# Side-chain changes in a minibinder against an ASCH domain-containing protein

The starting design is a 63-residue helical minibinder that lies against its target, an ASCH domain-containing protein from Bacillota, mainly through its third helix.

Target sequence: MRALSLRPDYAWEVLTGEKVFEYRTWPTKHRGDLLICATAKKIEGFISRHAIVVVEVTDCQKLSDGTYAWKLDNIRCIKPFPVKGQQRLFNVDDSLIEYPCEQDIIVIDGEEYVTDQFFDQYYEALVD

Starting binder sequence: MTVKEYFEKVLKEILKESPFSHEAIDETLEKVSEKFTSDEDLKEAMRLYRFNAFNLALEQSKQ

Backbone model:
Amino acid sequence: MRALSLRPDYAWEVLTGEKVFEYRTWPTKHRGDLLICATAKKIEGFISRHAIVVVEVTDCQKLSDGTYAWKLDNIRCIKPFPVKGQQRLFNVDDSLIEYPCEQDIIVIDGEEYVTDQFFDQYYEALVD
Amino acid sequence: MTVKEYFEKVLKEILKESPFSHEAIDETLEKVSEKFTSDEDLKEAMRLYRFNAFNLALEQSKQ
Repeated sequence: MRALSLRPDYAWEVLTGEKVFEYRTWPTKHRGDLLICATAKKIEGFISRHAIVVVEVTDCQKLSDGTYAWKLDNIRCIKPFPVKGQQRLFNVDDSLIEYPCEQDIIVIDGEEYVTDQFFDQYYEALVD
Repeated sequence: MTVKEYFEKVLKEILKESPFSHEAIDETLEKVSEKFTSDEDLKEAMRLYRFNAFNLALEQSKQ
């Protein structure tokens, strides 16, 4: 899977849906799945040195200031795993990517959420 | 009453009149932080905040 490294705080904002655009000084032709990884920078309250979430790149738009906005959609949580980040886009073996199973999911009013136990085991336990 | 029990109670009350949203979770954290002020309690409140923000993102990704 194609992958991109972000600061731990920005990777978290992608996971929470607060960050729907990634801004870069370089464009991409990549569309489809993108593995968002947190860099080695330790930031209190966030996860570093791990793959965090899978998103979909649906667009890349050139802005008036000459930078590029990469539109990120279709957020899918994973079981985070250690990754050594690289510059720009890089590849991570798809076999390392694990999604929540049925026992990790709870349905409330027709909406799917992860359990508290899943969040604690796979995300909260990794927070610096 | 635990931090978790109070957080869940406050959020449930807010959701009676508002949708599940970042604003609802932010308001919940604010109210919990007014009642529970120890470092240990605030760490638990932040964990609950992150958990709810995570689940909000999962919900929004399907819409």

All structures and binding effects described here are computed, not measured.

At the center of the interface, binder F54 rests among target L15, C77, V114, F119 and Y123, flanked by binder F51 and L58. On one side, binder K4, R47 and R50 form salt bridges with an acidic target helix bearing D116, D120 and E124. On the other, binder N55, E59 and K62 meet the target strand from E111 to V114. Each candidate is compared with the parent sequence, the best design up to that point.

## 1. A53→S

Binder A53, in helix 3, only grazes target T16. The serine candidate outperforms the starting design in silico and becomes the parent sequence. S53 touches T16 just as lightly, while binder R50 gains contact with target V127. A small hydroxyl may suit this polar neighbor, though the local contacts do not explain the gain.

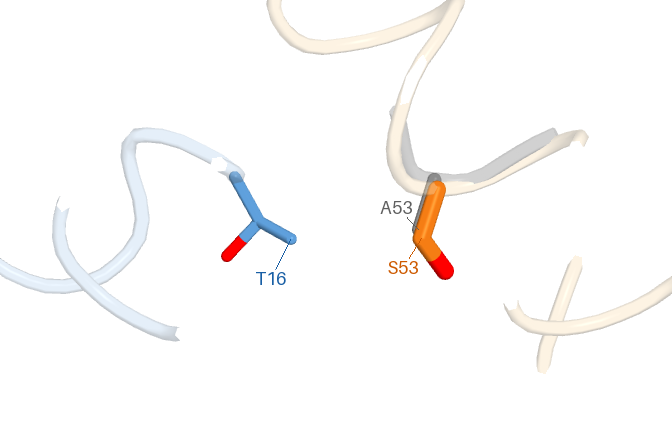
A53→S beside target T16, with the old side chain gray, the new one orange and target residues blue. These views use one predicted model apiece and draw its polar contacts as dashes; the description keeps to bonds found in a majority of the models.

## 2. E59→V

Binder E59 lies against target E111 and Y113, hydrogen-bonding to the tyrosine but bringing its negative charge close to the glutamate. The predicted effect is positive, and V59 is carried forward. Valine keeps contact with both residues, and relief of charge repulsion probably outweighs the lost hydrogen bond.

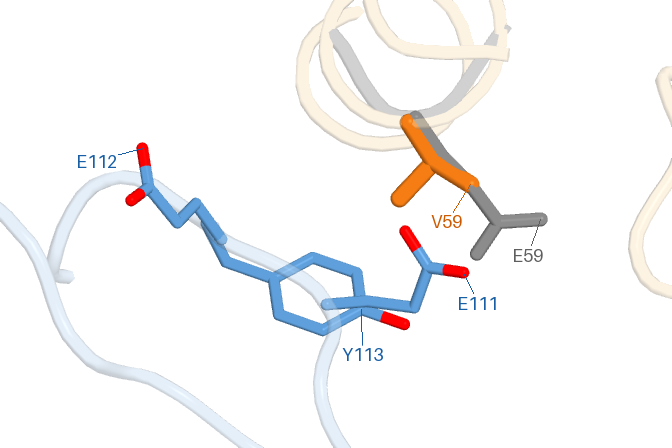
E59→V with target E111, E112 and Y113.

## 3. R50→H and N55→K

Binder R50 contacts target W12, F119 and V127 and forms a salt bridge with E124. Binder N55 touches target Y113 and hydrogen-bonds to the V114 backbone. The pair is computed to be strongly unfavorable and is dropped. No reliable binding pose emerges. Histidine lacks arginine's reach and dependable charge, and lysine lacks asparagine's amide, so either could be responsible.

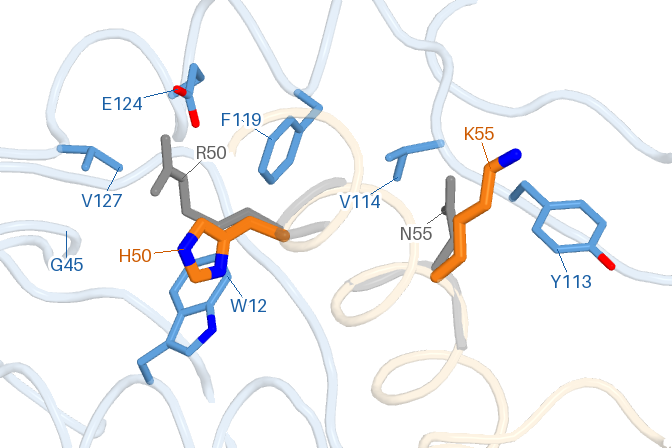
R50→H and N55→K overlaid on the parent's pose, near target W12, Y113, V114 and E124.

## 4. F51→M and A57→G

Binder F51 sits against target T115, D116 and F119, and binder A57 against target T16. This candidate outperforms the parent sequence in silico by a wide margin and replaces it.

M51 retains D116 and F119, while G57 lightly brushes target L15, T16, G17 and I75. Elsewhere, binder R47 loses its salt bridge to target D116, R50 its contact with F119, and N55 its hydrogen bond to V114. These losses leave the gain unexplained. A flexible methionine and the removal of a methyl group might let the helix seat better, but neither mutation is tested alone.

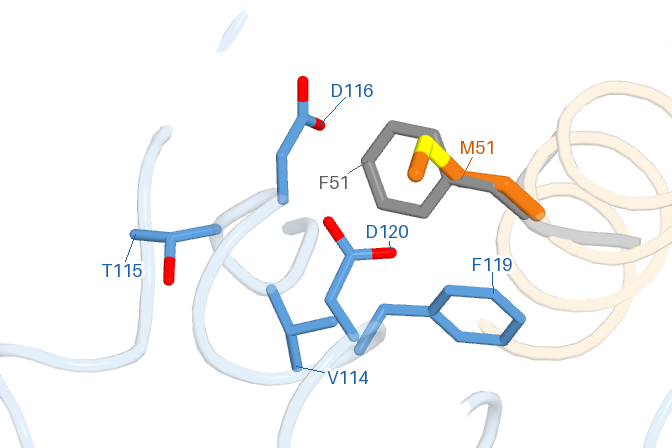
F51→M with target T115, D116 and F119.

## 5. Q60→L

Binder Q60 makes only glancing contact with target T16 and G17. With leucine, the predicted effect is strongly negative, so glutamine stays. The complex cannot be modelled with confidence. A branched hydrophobic group may suit this polar edge poorly, although such light contacts hardly account for so large an effect.

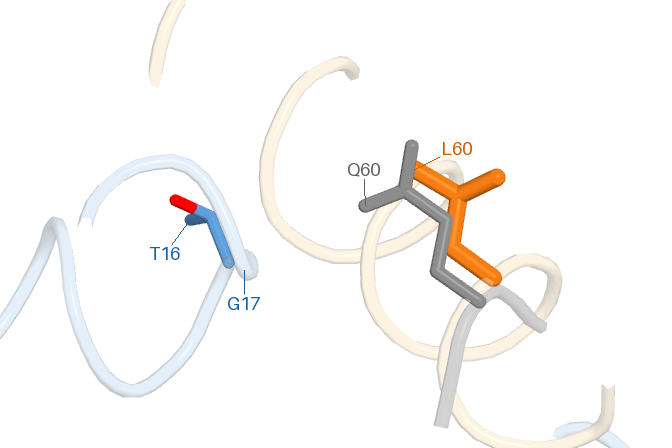
Q60→L with target T16 and G17.

## 6. M46→K

Binder M46 is in helix 3 but has no consistent contact with the target. The mutation is computed to be roughly neutral and is not retained. Lysine also stays clear of the target, so its charge presumably finds no partner.

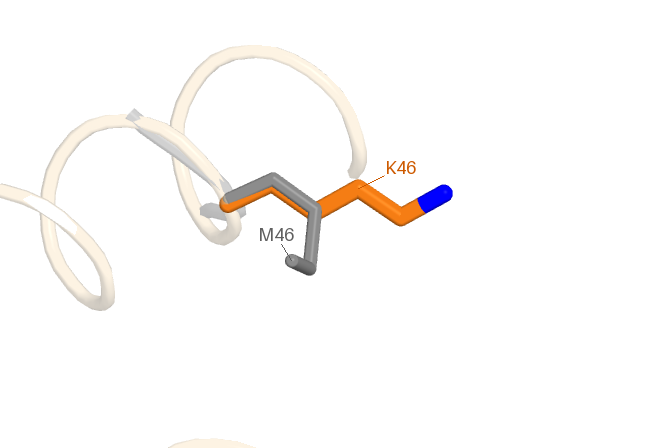
M46→K, with no target residue close enough to draw.

## 7. E27→R

Binder E27, in helix 2, lies outside the interface. The candidate performs about as well as the parent sequence in silico, and E27 remains. Arginine makes no lasting target contact either, suggesting that charge at this position matters little to predicted binding.

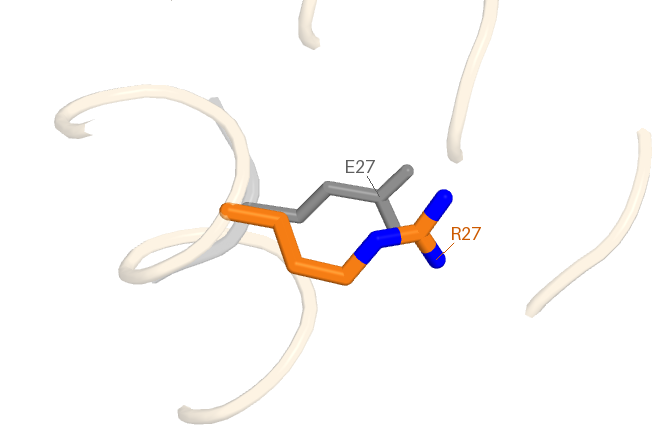
E27→R, with no target residue within drawing range.

## 8. L58→V

Binder L58 nestles against target C77 and Y113. Valine is computed to be highly unfavorable and is rejected. The prediction yields no trustworthy pose. Although still hydrophobic, valine is shorter and less suited to a helix, and may fail to fill the space next to binder F54.

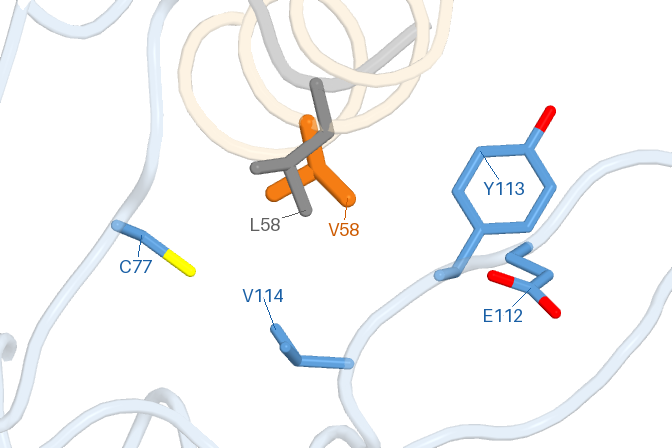
L58→V with target C77, E112, Y113 and V114.

## 9. V59→G

Binder V59 rests on target E111 and Y113. The glycine candidate underperforms in silico, and valine is kept. G59 loses E111 and only skims Y113. Together with candidate 2, this suggests that the position benefits from some side-chain bulk without a negative charge. Glycine may also loosen the helix.

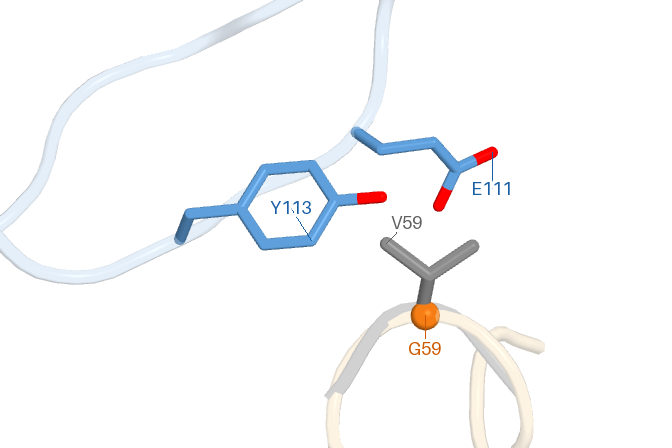
V59→G with target E111 and Y113.

## 10. M51→V

Binder M51 contacts target D116 and F119. The predicted effect of valine is negative, leaving the parent sequence unchanged. V51 still touches F119 but no longer meets D116, probably because the short, branched side chain lacks methionine's reach.

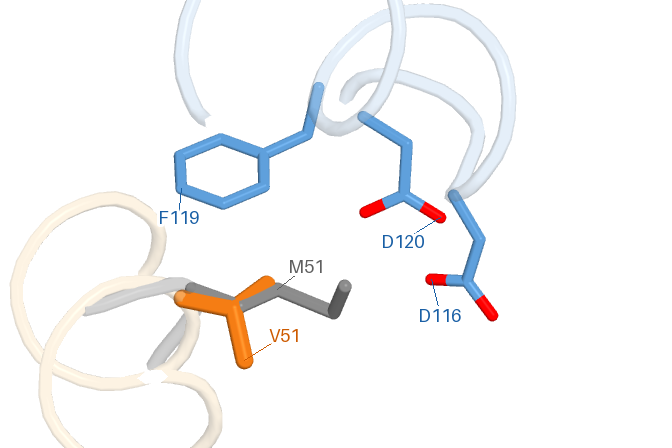
M51→V with target D116, F119 and D120.

## 11. Q60→E

This mutation adds a charge where binder Q60 brushes target T16 and G17. The predicted effect is negligible, and it is not carried forward. Glutamate keeps the same faint contacts. Given the leucine result, polarity and a glutamine-like shape appear to matter more here than charge.

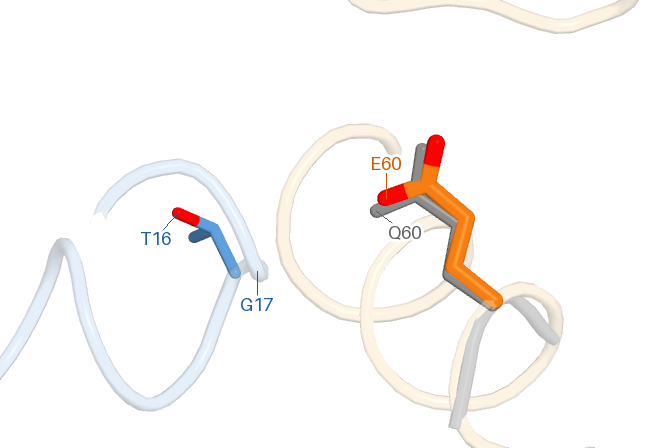
Q60→E beside target T16 and G17.

## 12. P19→G and S38→T

Binder P19 and S38 are loop residues, neither in regular contact with the target. The candidate underperforms severely in silico and is discarded. Its placement on the target is uncertain, and interface contacts offer no explanation. Greater flexibility at 19 or added branching at 38 might disturb the arrangement of the binder's helices.

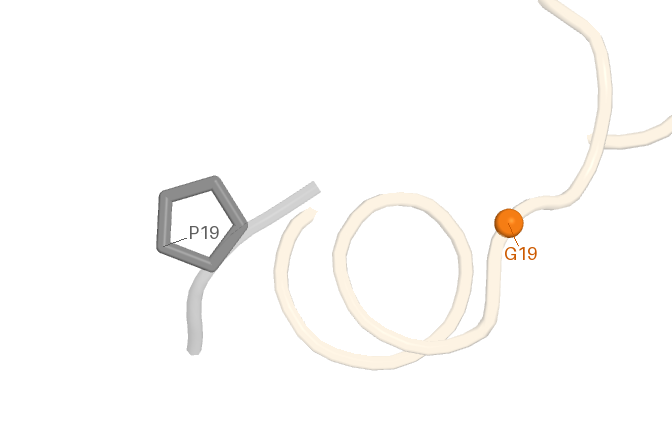
P19→G overlaid on the parent's pose, with no target residue near enough to draw.

## 13. H22→A and F54→W

Binder H22, in helix 2, touches target T16 and E18 and hydrogen-bonds to the T16 backbone. Binder F54 fills the hydrophobic site formed by target L15, C77, V114, F119 and Y123. The predicted effect is sharply negative, and neither mutation is kept. No dependable complex is obtained. Alanine cannot supply histidine's hydrogen bond and tryptophan may overfill the site, but these effects cannot be separated.

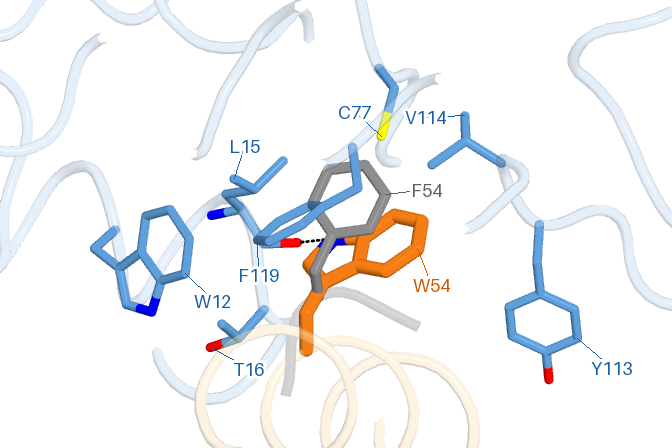
F54→W with target residues including L15, C77, V114 and F119.

## 14. R47→H

Binder R47 forms a salt bridge with target D120 and leans against E124. Histidine is computed to make little difference, so the parent sequence stands. H47 hydrogen-bonds to D120 and still touches E124, suggesting that a polar donor can serve here without a full positive charge.

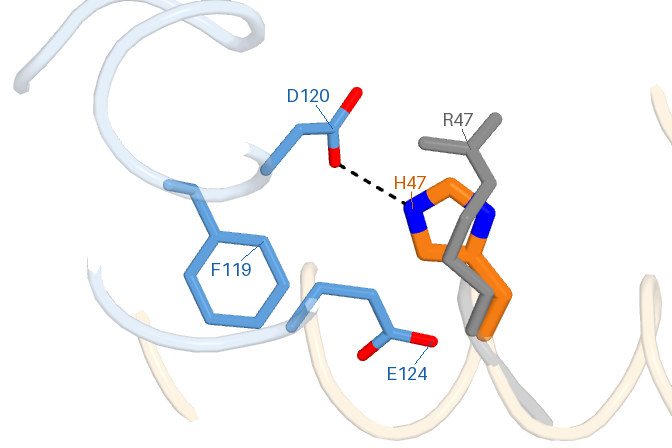
R47→H with target F119, D120 and E124.

## 15. R50→V and K62→R

Binder R50 lies along target W12 and V127 and pairs with E124, while binder K62 forms a salt bridge with target E112. The combination underperforms heavily in silico and is set aside. The binder finds no well-defined position. Valine gives up both length and charge whereas arginine preserves the charge at 62, making R50→V the likelier cause, though it is not isolated.

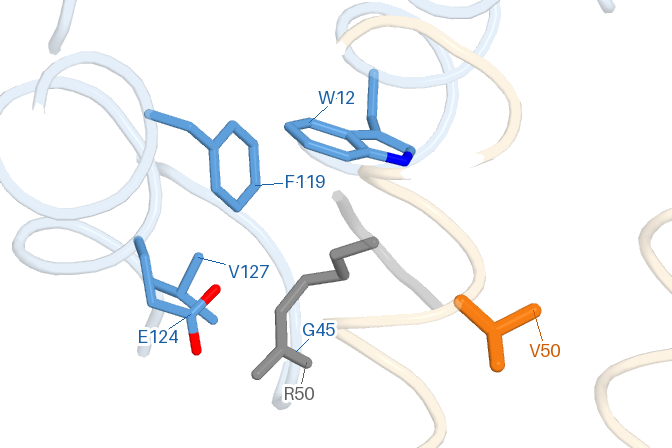
R50→V overlaid on the parent's pose, near target W12, E124 and V127.

## 16. S53→E

In the current parent sequence, binder S53 sits against target T16. Glutamate is computed to be very unfavorable, and serine is retained. E53 still touches T16 but places its charge near target E18, and binder H22 loses its hydrogen bond to the T16 backbone. Repulsion and crowding are plausible causes, consistent with small, uncharged alanine and serine both fitting here.

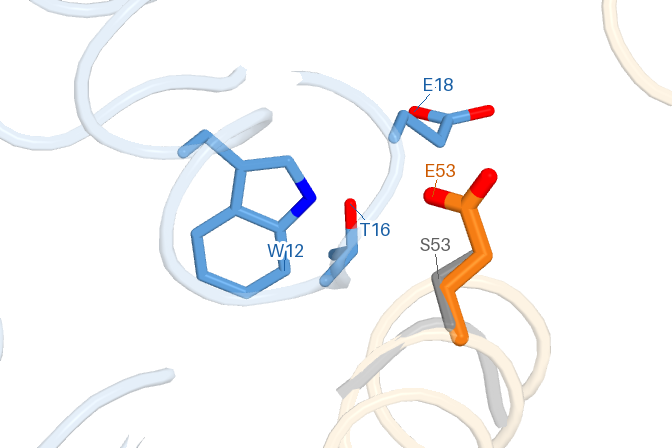
S53→E with target W12, T16 and E18.

## 17. F54→Y and N55→F

Binder F54 occupies the central hydrophobic site, and binder N55 touches target Y113. The predicted effect is large and negative, so the pair is not adopted. Y54 keeps all of phenylalanine's neighbors, and F55 contacts target Y113 and V114, so lost contacts are not the explanation. Burying a hydroxyl at 54 or accommodating a ring at 55 could be costly.

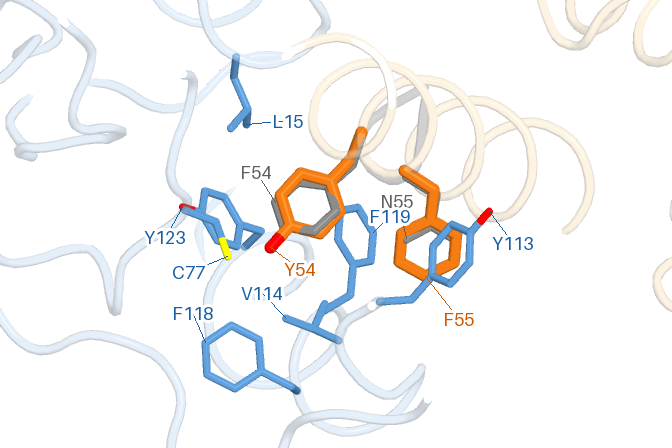
F54→Y and N55→F with target L15, C77, Y113, V114, F119 and Y123.

## 18. R47→H and R50→K

Binder R47 pairs with target D120 and touches E124, while binder R50 pairs with E124 and contacts W12 and V127. The candidate greatly underperforms in silico, and both arginines stay.

H47 makes the same contacts as in candidate 14. K50 keeps target W12 but loses V127 and the E124 salt bridge, instead hydrogen-bonding to the target G45 backbone. Because R47→H alone is about neutral, the evidence points to R50→K. Positive charge alone seems insufficient, and arginine's longer reach and flat guanidinium group probably matter.

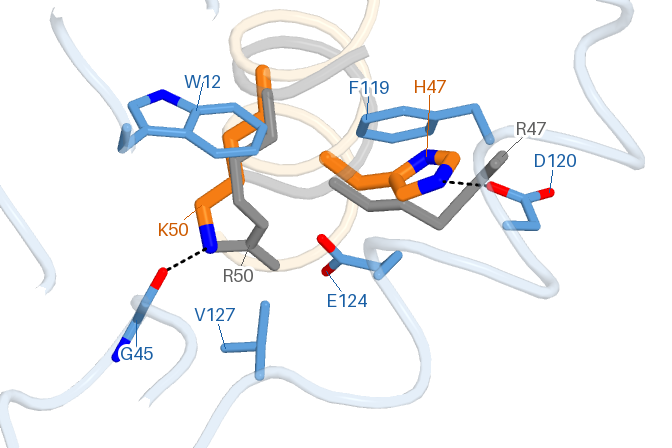
R47→H and R50→K with target W12, G45, D120, E124 and V127.

## The resulting design

The best design is candidate 4, carrying F51→M, A53→S, A57→G and E59→V. It far outperforms the starting design in silico, and its interface is predicted with confidence.

Final binder sequence: MTVKEYFEKVLKEILKESPFSHEAIDETLEKVSEKFTSDEDLKEAMRLYRMNSFNLGLVQSKQ

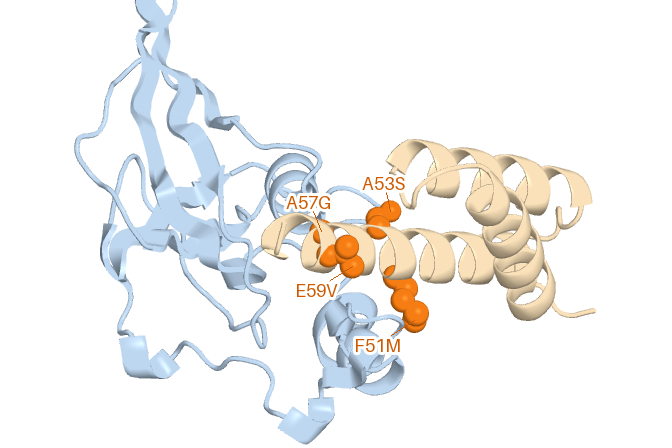
The final complex, with the target pale blue, the binder pale orange and side chains that differ from the start as orange spheres.

## What the predictions favor

The predictions favor a helix with a hydrophobic center: binder F54 among target L15, C77, V114, F119 and Y123, L58 against target C77 and Y113, and M51 against target D116 and F119. Shortening 51 or 58 to valine is unfavorable. Larger rings at 54 also fare poorly, though they appear only alongside other mutations.

Around this center, the target's acidic surface is best met by positive or polar groups. Binder position 50 favors arginine, which spans target W12, E124 and V127, whereas 47 accepts arginine or histidine opposite target D120. The final model also retains binder K62 paired with target E112, N55 against Y113, and hydrogen bonds from binder H22 and S61 to the backbones of target T16 and I75, although none is tested individually.

Near target T16, the favored binder residues are small: serine at 53, and glycine at 57 when combined with M51. Position 59 favors an uncharged side chain with some bulk, such as valine, and 60 a polar one. The predictions argue against leucine at 60, against assuming that loops outside the interface can be changed freely, and against glutamate at binder 53 or 59, where it faces target E18 or E111.